Substitutions in a nanobody designed against a phosphotransferase IIA component

The starting design is a nanobody of 122 residues, modelled against a largely helical face of the lichenan-specific phosphotransferase enzyme IIA component from the Terrabacteria group. Nothing here is measured in an experiment: the structures and the effects on binding are all computed predictions.

The target sequence is: MEEIININEVAMEVILHAGDGRMKIDEALEKMAIFDFEYADKLLKEAKQEILQAHNAQTKVIQAQVSGEQFEYSLLFVHAQDTVMTITTELRMVQKMEPIFKALYQRSKGE

The starting nanobody is: DVQLVESGGGLVQPGGSLRLSCAASGRDFSINLMGWFRQAPGKEREFIGAINWSSGSTYYALSEKGRFTISRDNSKNTLYLQMNSLRPEDTAVYYCAAEVELLDYGSQRFYWGQGTLVTVSS

A model of the two together, with the target as the first chain:
């Protein structure tokens, strides 16, 4: 099967998936604020899936370039790359901070 | 909190022209990027083109060069799509999309409009 990669279309797909992922991260933080860590974990898994789809689309373009396929320079694609990387960092930070929030909550119980 | 509303769709004969509009409204946002997509019955969504809001730089899908023109009016927060030399295969629901910066958190969000139907038929 022959596929034609449109770099600007990929860029828009990357931005869309990354944006959906960010919404799930924001929701997860809202659930952590009311100590609903189980639901927050569900939302973070969903966020990770959206971000993985964004990474996969981005990676396909990079791999095609390494294999010799030529693309015109696209500032939109550069923007897509920085968007997905920023949101990936948000996910990682929230995932690392969650055990700290759980521990603080457990110590505050019984007040 | 940001709403996109498309207008200008309708029935047009082959070879005709249409101009679509998409107005963005809401509170405490700025537009980074806006663009057009379409979805024909039974097909996947297709990118048409986008415009960087501040610079006016445009990006088009390879297949749409020459017939479609994207423009905007900054004062009205309105995106336009001028479609010329329309063909039956251009029949689709046309969607507007916007990447905005929400000023209260400085966060980037992406919004879709509801779509406007364009039918090209004799």
């Amino acid at each position: 099967m022959e596929e034609i990669i449109n770099i600007n279309e990929v860029a828009m797909e990357v931005i869309l998936h990354a944006g959906d992922g960010r919404m799930k991260i924001d929701e997860a933080l809202e659930k952590m604020a009311i100590f609903d860590f189980e639901y927050a974990d569900k939302l973070l898994k969903e966020a990770k899936q959206e971000i993985l789809q964004a990474h996969n689309a981005q990676t396909k373009v990079i791999q095609a370039q390494v294999s010799g396929e030529q693309f015109e320079y696209s500032l939109l694609f550069v923007h897509a790359q920085d968007t997905v990387m920023t949101i990936t960092t948000e996910l990682r930070m929230v995932q690392k901070m969650e055990p700290i929030f759980k521990a603080l909550y457990q110590r505050s119980k019984g007040e | 909190d940001v709403q996109l509303v498309e207008s200008g769709g309708g029935l047009v004969q082959p070879g005709g022209s249409l101009r679509l509009s998409c107005a963005a409204s809401g509170r405490d946002f700025s537009i980074n990027l806006m663009g057009w997509f379409r979805q024909a019955p039974g097909k996947e969504r297709e990118f048409i083109g986008a415009i960087n809001w501040s610079s006016g730089s445009t990006y088009y899908a390879l297949s749409e060069k020459g017939r479609f023109t994207i423009s905007r009016d900054n004062s009205k927060n309105t995106l336009y799509l001028q479609m010329n030399s329309l063909r039956p295969e251009d029949t689709a629901v046309y969607y507007c999309a916007a990447e905005v910066e929400l000023l209260d958190y400085g966060s980037q969000r992406f919004y879709w409009g509801q779509g406007t139907l364009v039918t090209v038929s004799s």

Residues are numbered sequentially along each chain, not by an antibody scheme. From the nanobody's framework, Phe37 rests on target Met12, Phe47 on Glu9 and Met12, and Trp112 on Leu16. Among its binding loops, or CDRs, Leu33 lies against target Met12 and Leu76, Tyr59 against Asn8 and Leu76, and Phe110 against Ile15 and Leu16. Binder Glu99 hydrogen-bonds to target His79, and binder Arg109 forms a salt bridge with target Asp26. Each round makes substitutions in the best nanobody so far, the parent sequence, and is judged against it.

Round one changes Gln108 to Thr in CDR3, where the glutamine only grazes target Arg22 and His79. The model says this leaves the interface about as strong as before, and the parent stays. Thr108 hydrogen-bonds to target Arg22 through the backbone, and binder Phe110 reaches target Thr83, but neither contact seems to add much.

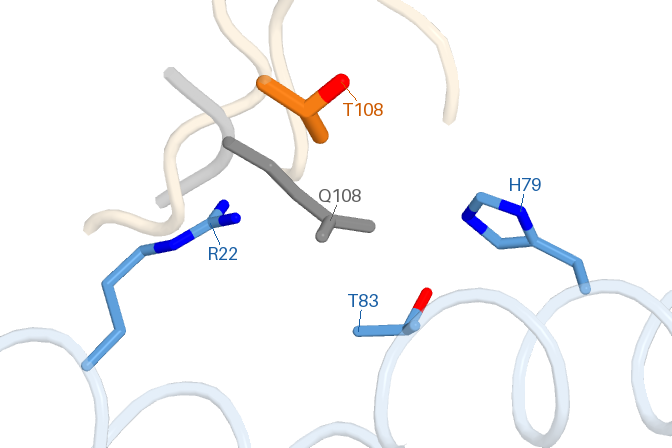
Gln108 to Thr near target Arg22, His79 and Thr83, with the old side chain gray, the new one orange and the target's residues blue. The close-ups each come from a single predicted structure, whose polar contacts are dashed; the text counts only contacts that most of the models share.

Round two changes Glu99 to Tyr in CDR3, replacing the glutamate that lies against target His79 and hydrogen-bonds to it. The substitution is a predicted loss for binding. The variant cannot be placed reliably on the target; perhaps a bulky neutral ring is a poor stand-in for a carboxylate beside histidine.

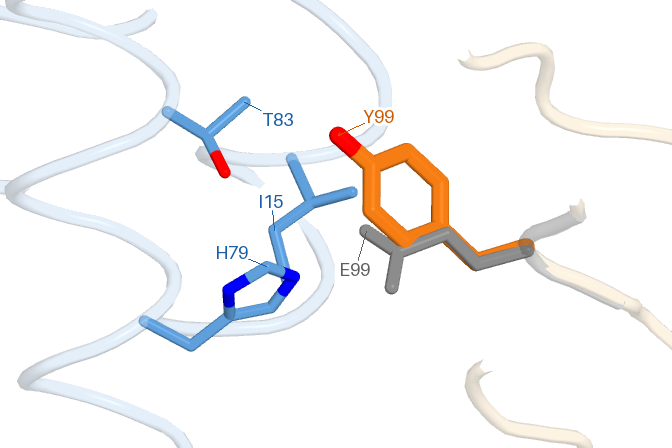
Glu99 to Tyr, laid onto the earlier design's pose, with target Ile15, His79 and Thr83.

In round three the binder is changed by Leu33 to Ile, at the CDR1 position touching target Met12 and Leu76. What follows for predicted binding is no net effect, so leucine stays. Ile33 only brushes target Ile15, Leu76 and His79, while binder Phe37 gains target Leu16 and binder Phe110 gains target Thr83. An equally large hydrophobic side chain appears acceptable despite its different branching.

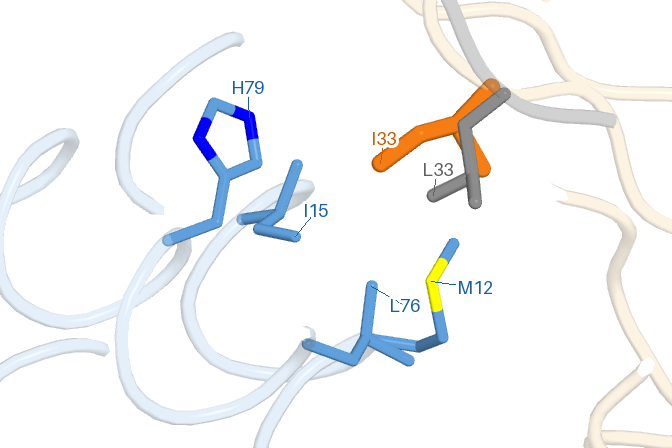
Leu33 to Ile, with target Met12, Ile15, Leu76 and His79.

Round four changes Glu99 to Leu, again replacing the hydrogen-bond partner of target His79. The model says this weakens the interface, and it offers no dependable arrangement of the complex. Leucine is near glutamate in size but its side chain cannot hydrogen-bond, which suggests that filling the space is not enough.

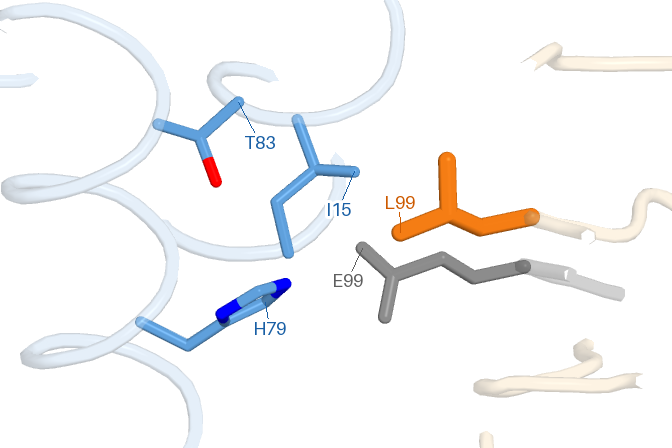
Glu99 to Leu, with target Ile15, His79 and Thr83.

Round five combines Tyr59 to Thr in CDR2 with Arg109 to Asn in CDR3. The tyrosine covers target Asn8 and Leu76; the arginine pairs with target Asp26 while lying against the similarly charged target Arg22. Together they are a computed loss for binding, and the new contacts are uncertain. Losing the ring, the salt bridge or both could be responsible.

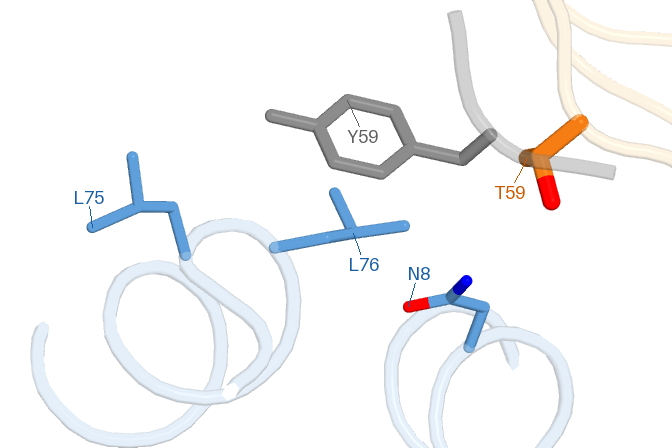
Tyr59 to Thr, with target Asn8, Leu75 and Leu76.

In round six the binder is changed by Tyr59 to Arg and, in CDR3, Phe110 to Trp. The old rings rest on target Asn8 and Leu76, and on target Ile15 and Leu16, respectively. What follows is a predicted impairment, with no well-defined binding position. A charge beside leucine or an oversized ring against the helix might be at fault, but the two cannot be separated.

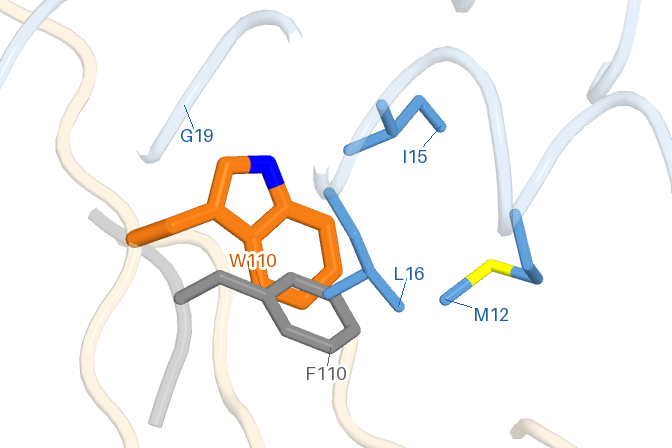
Phe110 to Trp, with target Met12, Ile15, Leu16 and Gly19.

Round seven pairs Tyr59 to Leu with Arg109 to Asp, altering the contact with target Asn8 and Leu76 and the bridge to target Asp26. The model says the pair weakens the interface, and leaves the geometry unresolved. Aspartate could attract target Arg22 but repel Asp26, a plausible cost, although the leucine may contribute too.

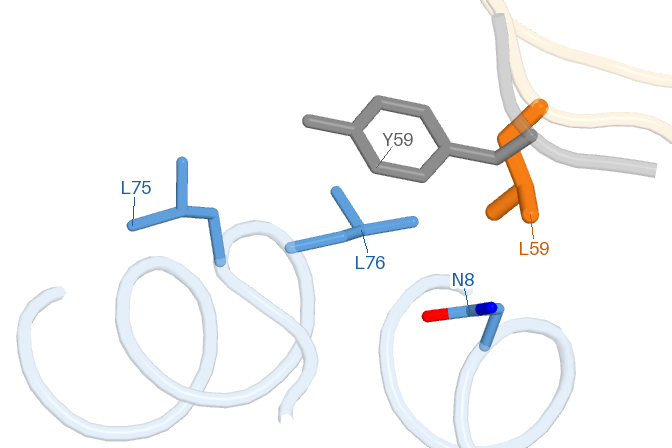
Tyr59 to Leu, with target Asn8, Leu75 and Leu76.

Round eight changes Tyr59 to Glu alone, taking the ring off target Asn8 and Leu76. The substitution is predicted to be binding-neutral and is not kept. Glu59 touches and hydrogen-bonds to target Asn8, binder Phe37 and Ala97 reach target Leu16, and binder Phe110 reaches target Thr83. These additions may offset the lost packing on Leu76.

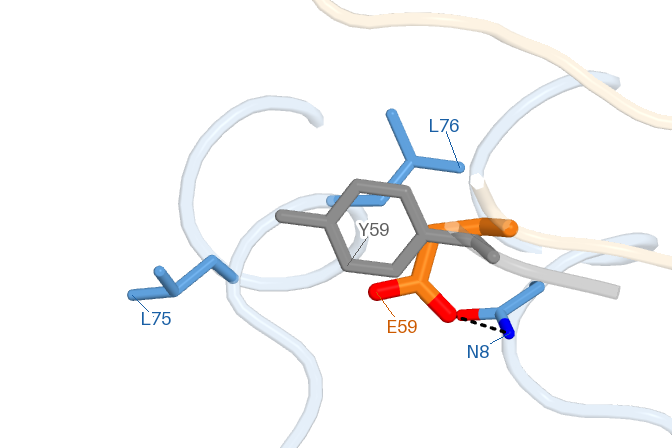
Tyr59 to Glu, with target Asn8, Leu75 and Leu76.

In round nine the binder is changed by Ser57 to Glu, at a CDR2 position with no lasting hold on the target. What follows for predicted binding is enhancement, and Glu57 enters the parent sequence. The glutamate makes no consistent contact either. Binder Phe37 gains target Leu16 and binder Phe110 gains target Thr83, but both also do so in neutral rounds, so the contacts do not explain the improvement.

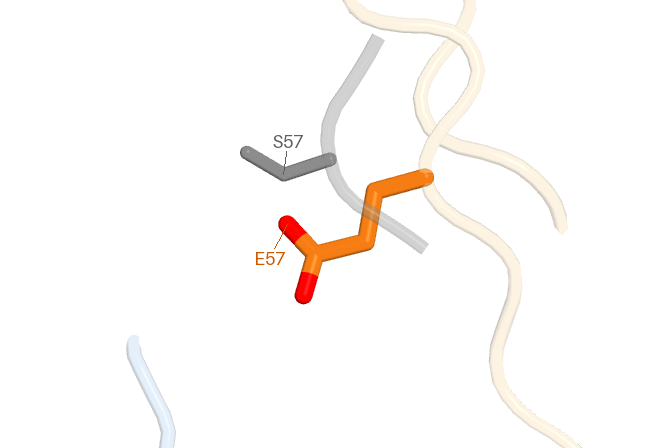
Ser57 to Glu, with no target residue near enough to be drawn.

Round ten changes Leu33 to Ser, at the position that starts out against target Met12 and Leu76. The model says this greatly weakens the interface, and it finds no convincing placement for the binder. Since isoleucine is tolerated, the likely explanation is that serine is too small and polar for this greasy patch.

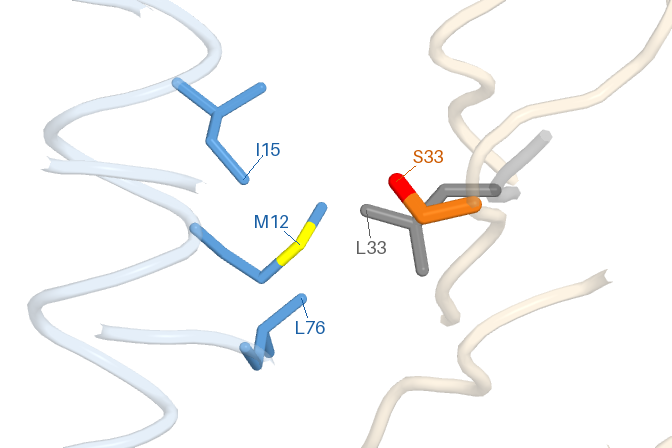
Leu33 to Ser, with target Met12, Ile15 and Leu76.

Round eleven changes Asn52 to Phe in CDR2, where the asparagine has no regular partner on the target. The substitution is a large predicted gain for binding and joins Glu57 in the parent sequence. Phe52 settles against target Leu75, Leu76 and His79. Binder Tyr59 extends to target Ser74 and Leu75, and binder Tyr60 makes a backbone hydrogen bond with target Asn8. In exchange, binder Leu33 leaves target Met12, Phe110 leaves target Gly19, and Gln108 loses a hydrogen bond to target Thr83. Covering two leucines with a broad nonpolar ring shields them from water, which probably outweighs these losses.

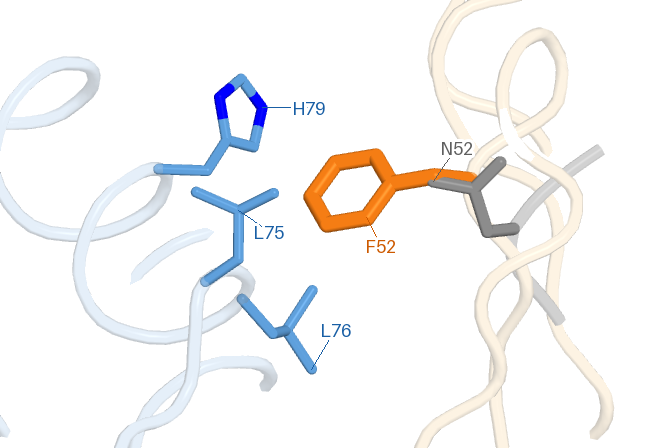
Asn52 to Phe, with target Leu75, Leu76 and His79.

In round twelve the binder is changed by Phe110 to Ala, replacing the ring on target Ile15 and Leu16. What follows for computed binding is impairment. Ala110 touches target Leu16 and Gly19 but not Ile15. Binder Leu33 picks up target Met12 and Ile15, and binder Ala50 also meets Met12, while the contacts just gained by binder Tyr59 and Tyr60 disappear. A methyl group seems too small here, and the binder may shift as a result.

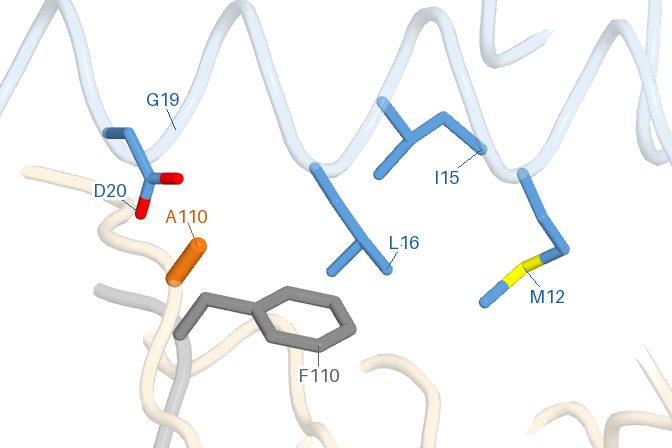
Phe110 to Ala, with target Met12, Ile15, Leu16, Gly19 and Asp20.

Round thirteen combines Arg109 to Tyr with Phe110 to Ala, replacing the salt bridge to target Asp26 and the ring on target Ile15 and Leu16. The model says this weakens the interface. Tyr109 lies along target Arg22, Met23 and Asp26 and hydrogen-bonds to the aspartate, while the other contacts shift as they do with Ala110 alone. The tyrosine's wider reach apparently does not make up for the alanine.

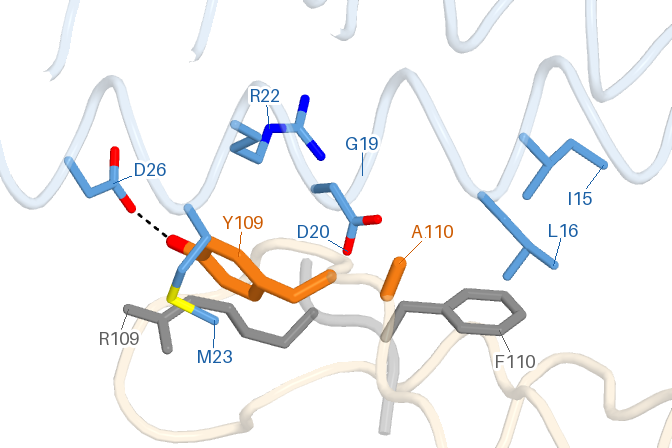
Phe110 to Ala and Arg109 to Tyr, with target Ile15, Leu16, Gly19, Asp20, Arg22, Met23 and Asp26.

Round fourteen makes two CDR3 substitutions, Leu103 to Pro and Gln108 to Leu. The leucine has no stable target contact, and the glutamine in this parent hydrogen-bonds to target Arg22. The pair is binding-neutral in the prediction and is not carried forward. Pro103 likewise finds no partner, Leu108 bonds to target Arg22 through the backbone, and binder Phe47 gains target Leu76. Backbone bonding needs no particular side chain, which may explain why position 108 accepts both threonine and leucine.

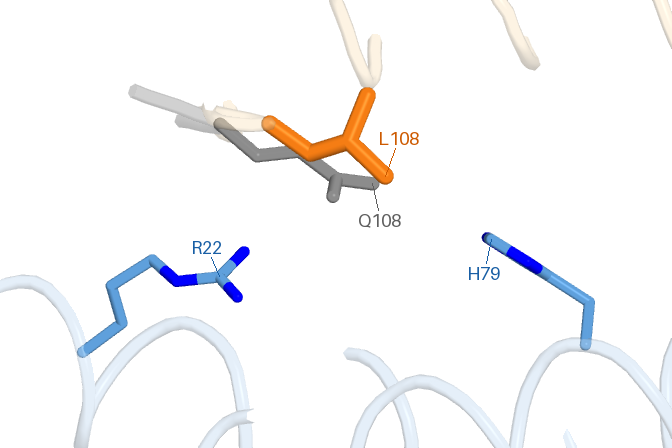
Gln108 to Leu, with target Arg22 and His79.

In round fifteen the binder is changed by Glu99 to Trp, at the hydrogen bond to target His79. What follows is a severe predicted impairment. Yet Trp99 touches target Ile15, Gly19, His79 and Thr83 and still hydrogen-bonds to the histidine, so contacts alone do not account for it. Tyrosine, leucine and tryptophan all lack glutamate's negative charge, suggesting that the carboxylate itself matters.

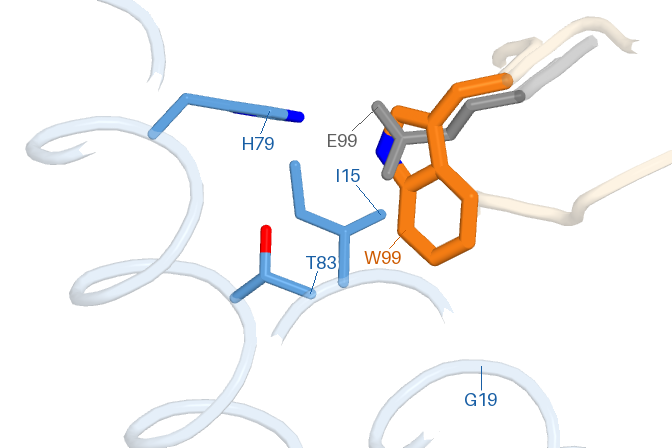
Glu99 to Trp, with target Ile15, Gly19, His79 and Thr83.

Round sixteen combines Leu33 to Val with Tyr59 to Trp. In this parent the leucine touches target Leu76, and the tyrosine spans target Asn8, Ser74, Leu75 and Leu76. The model says the pair weakens the interface sharply. Val33 meets target Met12 and Leu76, and binder Ala50 gains Met12, but Trp59 keeps only target Asn8 and Leu76. Binder Tyr60 loses its bond to target Asn8, and binder Ala61 leaves target Glu9. The larger ring may displace this stretch of the nanobody, though the shorter valine could share the blame.

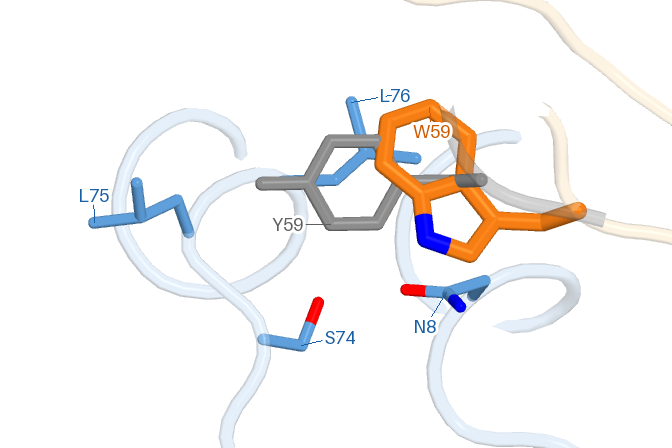
Tyr59 to Trp, with target Asn8, Ser74, Leu75 and Leu76.

Round seventeen combines Tyr59 to Phe with Phe110 to Ile. The tyrosine lies across target Asn8, Ser74, Leu75 and Leu76, and the phenylalanine on target Ile15 and Leu16. The pair is a predicted gain for binding, and both substitutions are kept. Phe59 retains all of the tyrosine's partners except Ser74, Ile110 lightly touches target Ile15, Leu16 and Gly19, and binder Tyr105 comes against target Asp26. Dropping the hydroxyl may suit the leucines, or isoleucine may let CDR3 settle differently; neither change can be credited alone.

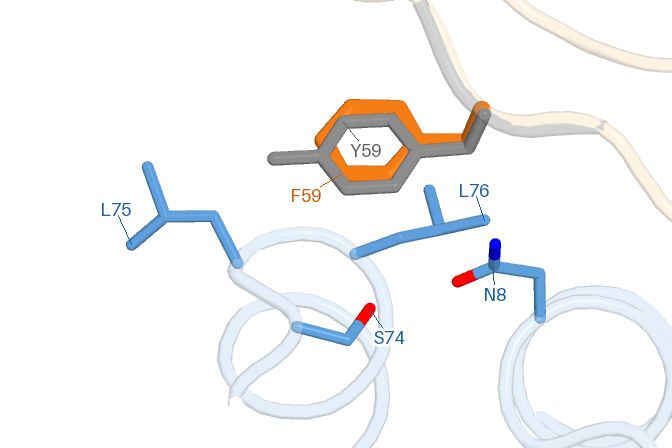
Tyr59 to Phe, with target Asn8, Ser74, Leu75 and Leu76.

The best design overall carries Asn52 to Phe, Ser57 to Glu, Tyr59 to Phe and Phe110 to Ile. It is predicted to bind far better than the starting nanobody, and its interface is modelled with confidence.

Its sequence is: DVQLVESGGGLVQPGGSLRLSCAASGRDFSINLMGWFRQAPGKEREFIGAIFWSSGETFYALSEKGRFTISRDNSKNTLYLQMNSLRPEDTAVYYCAAEVELLDYGSQRIYWGQGTLVTVSS

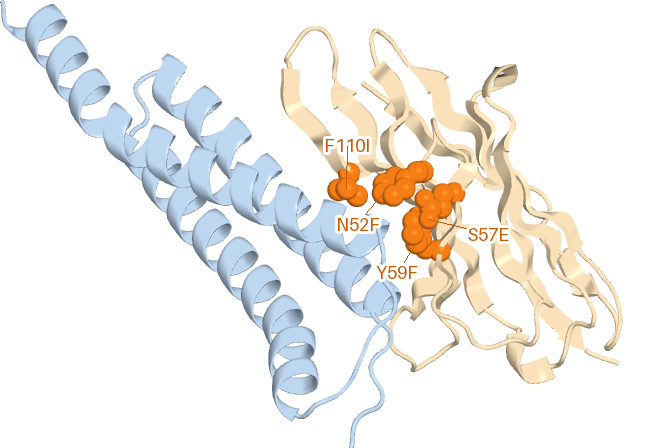
The whole final complex, with the target pale blue, the binder pale orange and the side chains that differ from the start as orange spheres.

The predictions favor a binder that covers two hydrophobic patches on this target. Target Leu75 and Leu76 suit phenylalanines at binder positions 52 and 59, with the clearest evidence at 52, supported by leucine or isoleucine at 33. Target Met12 and Leu16 are covered by the framework aromatics Phe37, Phe47 and Trp112, with a sizeable nonpolar residue nearby at 110. Among polar contacts, the predictions favor keeping binder Glu99 against target His79. The best design also holds target Asp26 with Arg109 and Ser107, and makes backbone hydrogen bonds from Tyr60 and Ala61 to target Asn8 and Asn6. Glutamate at binder position 57 is favored for no evident structural reason.

The predictions argue against large uncharged side chains at binder position 99, serine at 33, alanine at 110, and valine at 33 together with tryptophan at 59. Replacing Arg109 also calls for caution, although it is only ever tested alongside another substitution.